# A nanobody against tRNA(adenine(34)) deaminase, change by change

A tyrosine on one helix of tRNA(adenine(34)) deaminase offers a binder both an aromatic face and a hydrogen-bonding hydroxyl. The starting design, a 122-residue nanobody, settles around this tyrosine and extends its CDR3 loop over a neighboring strand. All structures and binding effects here are calculated estimates that only experiments could confirm.

Target sequence: MDLKDYLENVTIKRSENKRESWDEYFKKIAKIIAERSTCTHRKVGAVIVKDKRILATGYNQPPSGFPHCDEIGCIRDDLGIPSGRNQEICYGLHAEQNALMQAAKFGISTEGATMYVTHKPCSVCARLIINAGIKRVVYIEGYPDPLTDFFFGKCEIEVEGDENR

Starting nanobody sequence: QVQLQESGGGLVQAGGSLRLSCAASGTILKIIEMGWYRQAPGKERELVASILITGSTNYADSVKGRFTISRDNAKNTVYLQMNSLKPEDTAVYYCAVLAFDPGHGPFAPMYWGQGTQVTVSS

In silico complex, binder last:
């Protein structure tokens, strides 16, 4: 191959950016936050970010000062509540809720922010997220939730994530 | 409480190098992320570089290839090696640490240093 042929066929083959995207970076932080949870069923983590600045974090856990679920036991298990039913019967606050409450506790605005969360928000959390002024939600995994999708769609929340079946 | 102690700022000629250092101390359960932010006069504070407990790094586009972030987990210390410095790098540089501590419940707050001045003369 002569130089002319090479130059005519050369392309910029370097990955535009082999560094991790900011979305992937903050999703990793959400996963690390989730590891702190003492929930025996699902560990969830959330990170609220604006302009690459972490504003607040949270993981699912009972309120501060209440025993952890691995100490007192899971009320859902103790009452025999089937998966997916009566989800309001739980000692724990959701990661999204705790992240928003950190922002409130420290007087930090979440207006215009992005929430990274390990699991798709439920419809209660979706409404809280909307009223907190968050404009974008990135989740790692989750199940379809038509009511969550409805609220995020109607309120023009940008949503990214992979759904499970 | 988490306390941050920054060092290494100063005046340097364009094209020169500086190494910033920041040590975290106090009651720390787990450091998740350490990083450097900067704020030039009249501008908002911006992220420069960050590093996760796992070793993953990220950089602002304006410093990529010139700055390197690293950490020493044993000392809870983060470093920023700044090479090929330009006048536009002039700013107050702030260390930031995302960490769990026992006083904050289900949160990991962001802790901030007091800042160190970096001035790059032409």
């Amino acid at each position: 191959m002569d130089l002319k042929d090479y130059l005519e066929n050369v392309t910029i083959k370097r990955s535009e950016n082999k560094r991790e995207s900011w979305d992937e970076y903050f999703k990793k932080i959400a996963k690390i936050i989730a590891e702190r949870s003492t929930c025996t069923h699902r560990k969830v983590g959330a990170v609220i970010v604006k302009d690459k600045r972490i504003l607040a974090t949270g993981y699912n856990q009972p309120p501060s000062g209440f025993p952890h679920c691995d100490e007192i036991g899971c009320i859902r298990d103790d009452l025999g509540i089937p998966s997916g039913r009566n989800q309001e019967i739980c000692y724990g606050l959701h990661a999204e809720q705790n992240a928003l409450m950190q922002a409130a506790k420290f007087g930090i605005s979440t207006e215009g922010a992005t929430m990274y969360v390990t699991h798709k928000p439920c419809s209660v959390c979706a409404r809280l997220i909307i009223n907190a002024g968050i404009k974008r939600v990135v989740y790692i995994e989750g199940y379809p939730d038509p009511l969550t999708d409805f609220f995020f769609g109607k309120c023009e929340i940008e949503v990214e994530g992979d759904e499970n079946r | 409480q988490v306390q941050l102690q920054e060092s290494g700022g100063g005046l340097v000629q364009a094209g020169g190098s500086l190494r910033l250092s920041c040590a975290a101390s106090g009651t720390i359960l787990k450091i998740i992320e350490m990083g450097w932010y900067r704020q030039a006069p009249g501008k908002e504070r911006e992220l420069v570089a960050s590093i996760l407990i796992t070793g993953s790094t990220n950089y602002a586009d304006s410093v990529k290839g010139r700055f390197t972030i690293s950490r020493d987990n044993a000392k809870n210390t983060v470093y920023l090696q700044m090479n090929s410095l330009k006048p536009e790098d002039t700013a107050v540089y702030y260390c930031a640490v995302l960490a769990f501590d026992p006083g904050h419940g289900p949160f990991a707050p962001m802790y901030w240093g007091q800042g160190t001045q970096v001035t790059v003369s032409s």

Residues are numbered sequentially along each chain, without an antibody numbering scheme. Every change is made in the binder, and each variant is built on and compared with the running best, initially the starting design.

## H104->W

The binder's H104, in CDR3, rests against target F106. What does a larger ring do here?

Predicted affinity is about the same, and the change is not kept. Tryptophan touches the same phenylalanine and finds no other partner, so its extra surface probably goes unused.

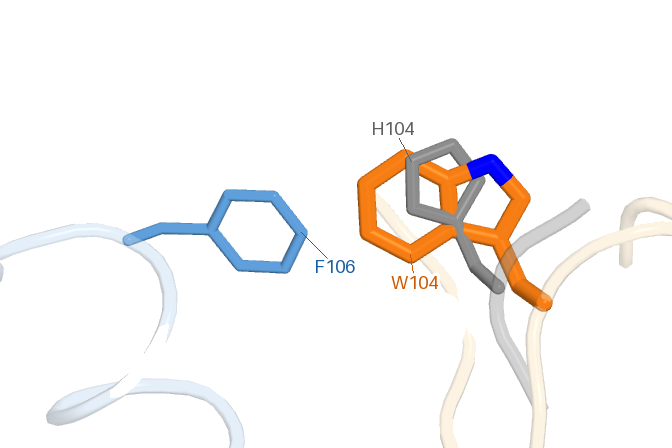
H104->W beside target F106, with the old side chain in gray, the new one in orange and target residues in blue. Throughout, dashed lines are the polar contacts of just the one model drawn; a bond that most other predictions lack is treated as absent in the text.

## I32->G/I51->V

In CDR1, the binder's I32 lies against the target's own I32, while binder I51 in CDR2 only grazes target Y25. What follows when both are made smaller?

The variant is predicted to bind far more weakly, with no dependable binding position, and is dropped. Glycine removes a hydrophobic contact and loosens the backbone, making it the likelier cause, but the pairing prevents a firm assignment.

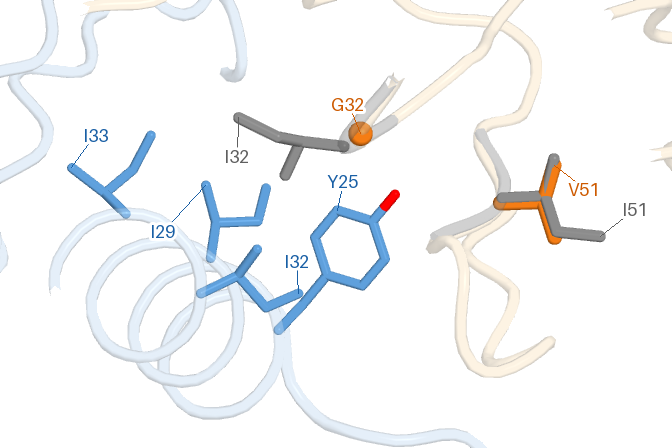
I32->G/I51->V overlaid on the earlier design's pose, near target Y25, I29, I32 and I33.

## E33->L/F107->I

Binder E33, in CDR1, lies against target Y25 and hydrogen-bonds to it. Binder F107, in CDR3, contacts target Q102. How do two aliphatic replacements fare?

Predicted affinity decreases sharply, and the starting design stays. The complex can no longer be modelled with confidence. Leucine cannot make the glutamate's hydrogen bond, and isoleucine has a different shape from the ring it replaces; either or both could matter.

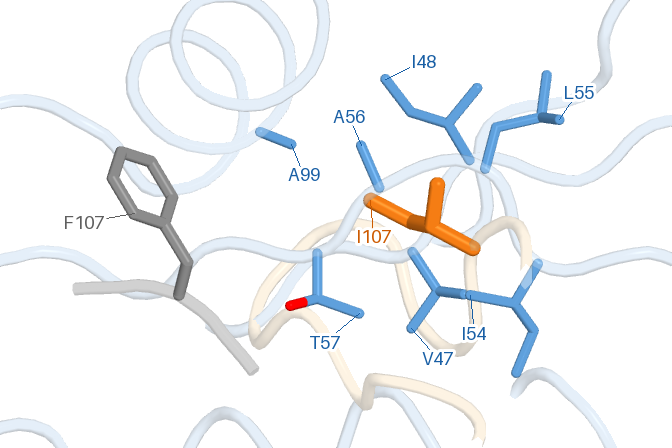
F107->I overlaid on the earlier design's pose, near target I54, L55, A56, T57 and A99.

## L52->K

The binder's L52, in CDR2, nestles among target Y25, K28 and I29. What is the effect of lysine?

This change is predicted to be very harmful and is discarded. No reliable pose emerges. A plausible explanation is that it brings a positive charge into a largely hydrophobic patch, right beside the target's positive K28.

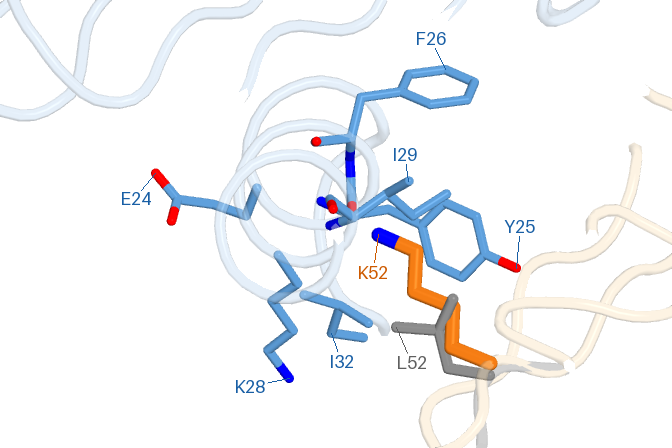
L52->K overlaid on the earlier design's pose, near target Y25, K28, I29 and I32.

## I32->D

Binder I32 meets target I32 in a contact between two hydrocarbon side chains. How does aspartate compare?

The nanobody is predicted to bind much more weakly, its placement becomes uncertain, and isoleucine stays. A carboxylate pressed against the target's isoleucine would probably shed water without gaining a polar partner.

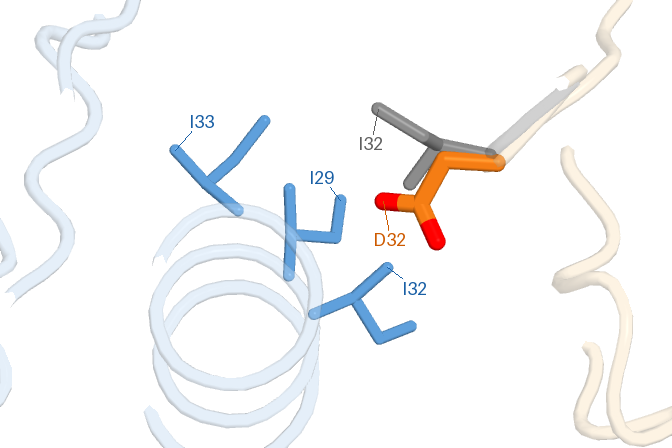
I32->D overlaid on the earlier design's pose, near target I29, I32 and I33.

## P109->F

In CDR3, binder P109 just brushes target Q102. What happens with phenylalanine in its place?

Predicted affinity increases, and this variant becomes the running best. The new ring reaches target F106. Binder A108 now lies against target T57 and adds a backbone hydrogen bond to Q102, although binder L98 loses touch with T57. The backbone of binder I51 also bonds to target Y25. The gain may come from the aromatic pairing, from a loop that settles differently without proline, or from both.

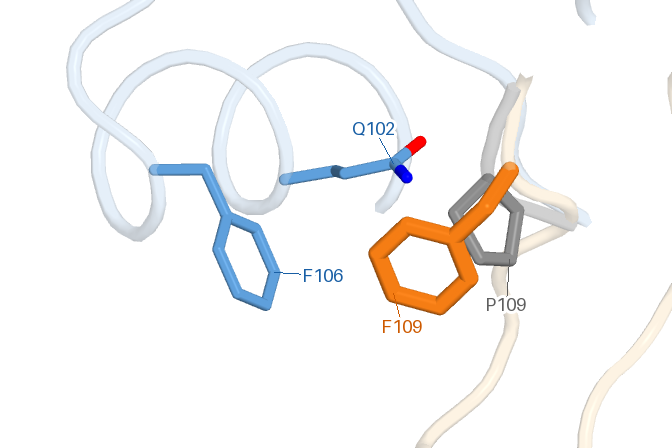
P109->F with target Q102 and F106.

## E33->K

Binder E33 places an acidic side chain against target Y25. What does reversing the charge do?

The change is predicted to be severely harmful, leaving no trustworthy pose, and is not adopted. Lysine is longer and its amino group cannot accept a hydrogen bond from the tyrosine's hydroxyl, which may explain the result.

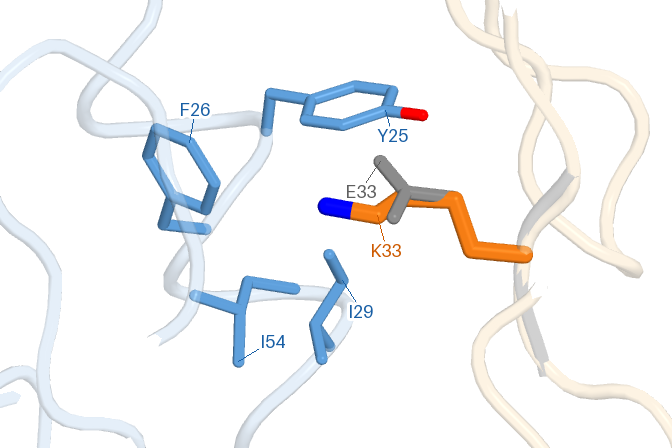
E33->K overlaid on the earlier design's pose, near target Y25, F26, I29 and I54.

## I51->N

Binder I51 now hydrogen-bonds to target Y25 through its backbone. How does a polar side chain affect this CDR2 position?

It is predicted to be harmless but brings no gain, so the running best stands. Asparagine keeps the bond, though binder E33 no longer lies closely against Y25. The tolerance probably arises because the interaction uses main-chain atoms that both residues share.

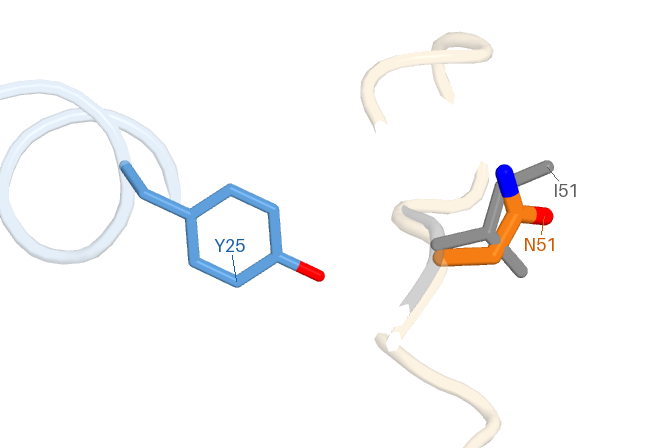
I51->N beside target Y25.

## L52->F/A108->P

Binder L52 sits among target Y25, K28 and I29. In CDR3, binder A108 touches target T57 and makes backbone hydrogen bonds to T57 and Q102. What comes of placing a ring at each position?

Predicted affinity decreases greatly, and neither change is kept. The model finds no convincing arrangement for the complex. Phenylalanine may crowd the helix, while proline lacks a backbone NH and restricts the loop. This variant cannot separate the two effects.

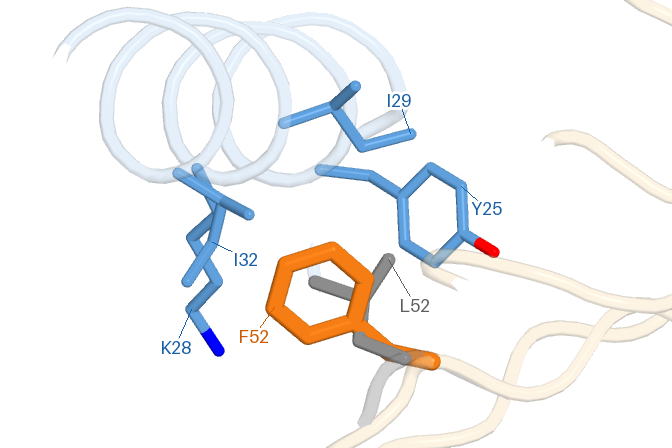
L52->F with target Y25, K28, I29 and I32.

## N58->L

The binder's N58, in CDR2, contacts target W22 and Y25 and hydrogen-bonds to the backbone of target E20. How does a nonpolar residue of similar size perform?

Predicted binding hardly moves, and asparagine is retained. Leucine still touches both rings but gives up the bond to E20. Binder I51 also loses its bond to Y25, and binder L47 its contact with target K52. A more hydrophobic surface against the rings may offset these losses.

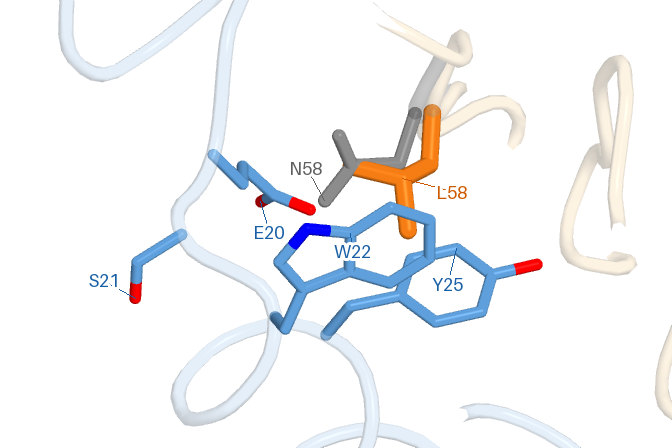
N58->L with target E20, S21, W22 and Y25.

## N58->D

Binder N58 lies against target W22 and Y25, with its amide bonded to the E20 backbone. What if that amide becomes a carboxylate?

This variant is predicted to bind more weakly and is set aside. Both ring contacts persist, but the bond to E20 disappears, as do the bond from binder I51 to target Y25 and the contact of binder P106 with target Y59. Leucine lost the same two bonds without an overall penalty, so the likelier problem is a negative charge beside the rings and the acidic E20.

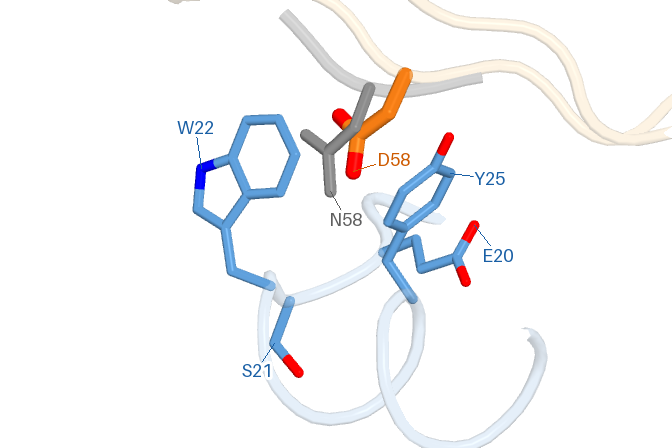
N58->D with target E20, S21, W22 and Y25.

## I32->Y

Binder I32 still touches the target's I32. What does an aromatic side chain do at this contact?

Tyrosine is predicted to be highly harmful and is rejected. The nanobody has no well-defined position on the target. The long, flat side chain may fit poorly where compact isoleucine meets the helix.

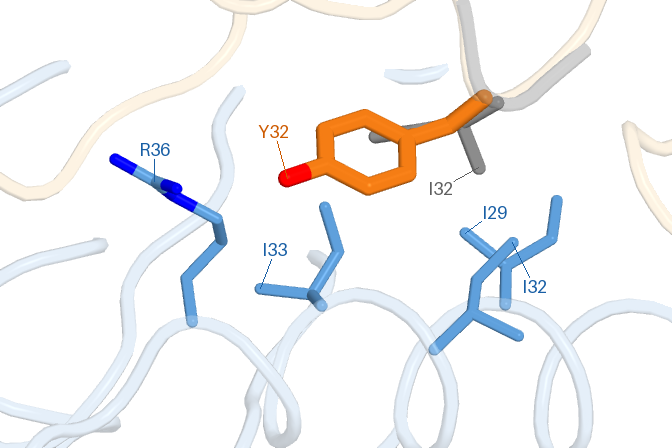
I32->Y with target I29, I32, I33 and R36.

## F100->Y/P106->Q

In CDR3, binder F100 contacts target I33, R36 and Y59, and binder P106 lies against target Y59, Q61 and N98. What results from making both more polar?

The variant is predicted to bind more tightly and takes over as the running best. Y100 keeps the three contacts. Q106 leaves N98 but stays against Y59 and Q61, adding hydrogen bonds to Q61 and S64.

Elsewhere, binder L52 and I53 reach target I32, and binder R45 touches target R53. The salt bridge between binder K30 and target E35 is lost, but so is a close approach of two negative charges, binder E44 and target D51. Glutamine's bonds to this polar loop are an appealing explanation, although neither change is tested alone.

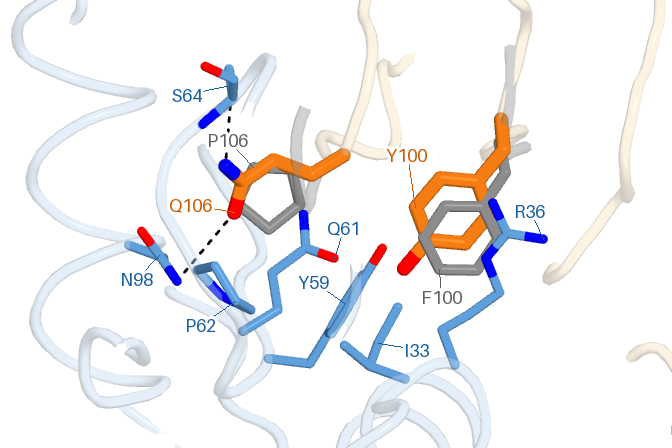
F100->Y/P106->Q with target I33, R36, Y59, Q61, S64 and N98.

## E33->D

In the running best, binder E33 makes only glancing contact with target Y25 and I54. What does shortening it by one carbon do?

The change is predicted to be helpful and is carried forward. Aspartate hydrogen-bonds to target Y25 and lies against Y25 and I29. Binder S50 loses its bond to Y25 but meets target W22, and the backbone of binder L52 bonds to Y25. The recent contacts of binder R45 and I53 fall away. The shorter side chain probably positions the same acidic group better for the tyrosine.

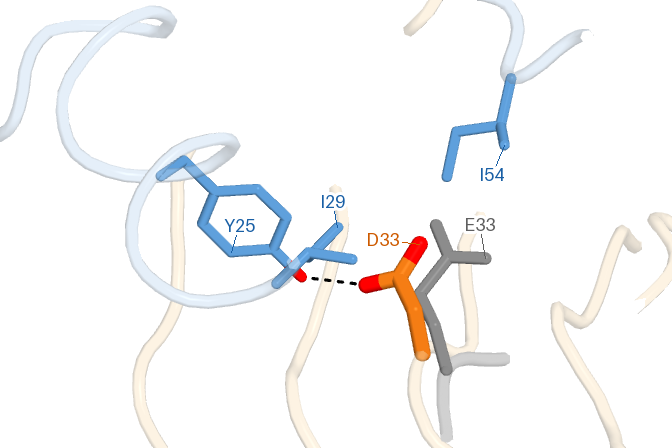
E33->D with target Y25, I29 and I54.

## I32->W

Binder I32, now followed by aspartate in CDR1, remains against target I32. How does tryptophan fare here?

Predicted affinity decreases steeply, no credible pose is found, and the running best is unchanged. Given the result with tyrosine, size and shape seem to matter here as well as hydrophobicity.

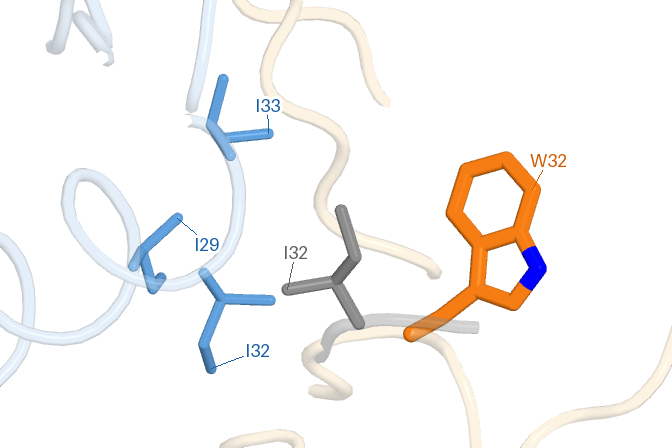
I32->W overlaid on the earlier design's pose, near target I29, I32 and I33.

## F107->G

Binder F107 now rests on target Q102 and F106. What happens when this CDR3 side chain is removed?

The loss is predicted to be harmless, though it offers no advantage and is not adopted. Glycine only skims target T57, G58, Y59 and Q102. Binder Q106 gains a backbone-to-backbone hydrogen bond with target Y59 and a contact with N98, and binder Y37 meets target R53. These adjustments may compensate for the missing ring.

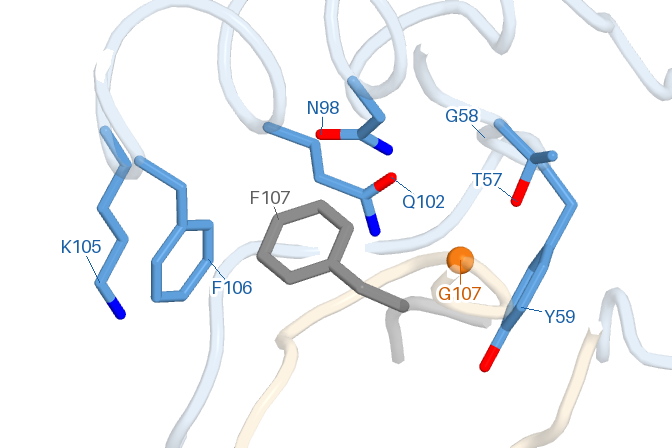
F107->G with target T57, G58, Y59, Q102 and F106.

## The resulting nanobody

The overall best design carries E33->D/F100->Y/P106->Q/P109->F. It is predicted to bind far more tightly than the starting design, and its interface is modelled with confidence.

Final sequence: QVQLQESGGGLVQAGGSLRLSCAASGTILKIIDMGWYRQAPGKERELVASILITGSTNYADSVKGRFTISRDNAKNTVYLQMNSLKPEDTAVYYCAVLAYDPGHGQFAFMYWGQGTQVTVSS

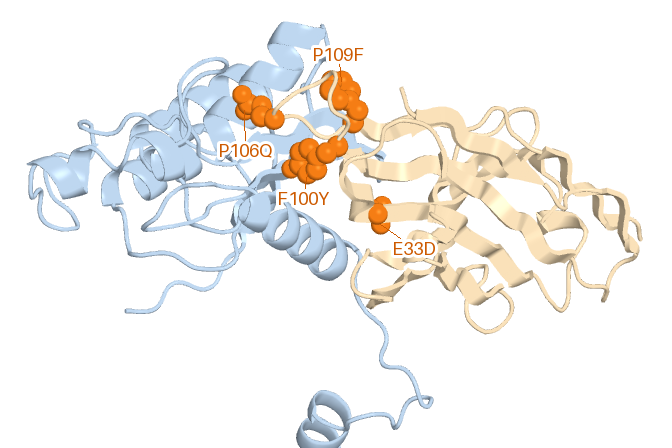
The whole final complex, with the target in pale blue, the binder in pale orange and the side chains that differ from the start as orange spheres.

## What this target wants from a binder

Along the target helix bearing Y25, I29 and I32, the predictions favor a close fit from CDR1 and CDR2. Binder position 33 does best with a short acidic side chain that hydrogen-bonds to Y25, and positions 32 and 52 with compact aliphatic ones, isoleucine and leucine. Position 58 accepts a neutral side chain, polar or not, against target W22 and Y25. Position 51 contributes through its backbone and tolerates asparagine.

In CDR3, the predictions favor phenylalanine at binder position 109 against target F106. They also favor tyrosine at 100, against target I33 and R36, together with glutamine at 106, bonded to target Q61 and S64. Alanine at 108 supplies backbone bonds to target T57 and Q102. A larger ring at 104 adds little, and the ring at 107 appears dispensable.

The computed results argue against aspartate or large aromatics at binder position 32, lysine at 33 or 52, and aspartate at 58. Glycine at 32, leucine at 33, phenylalanine at 52 and proline at 108 also warrant caution, though each appears only alongside another change.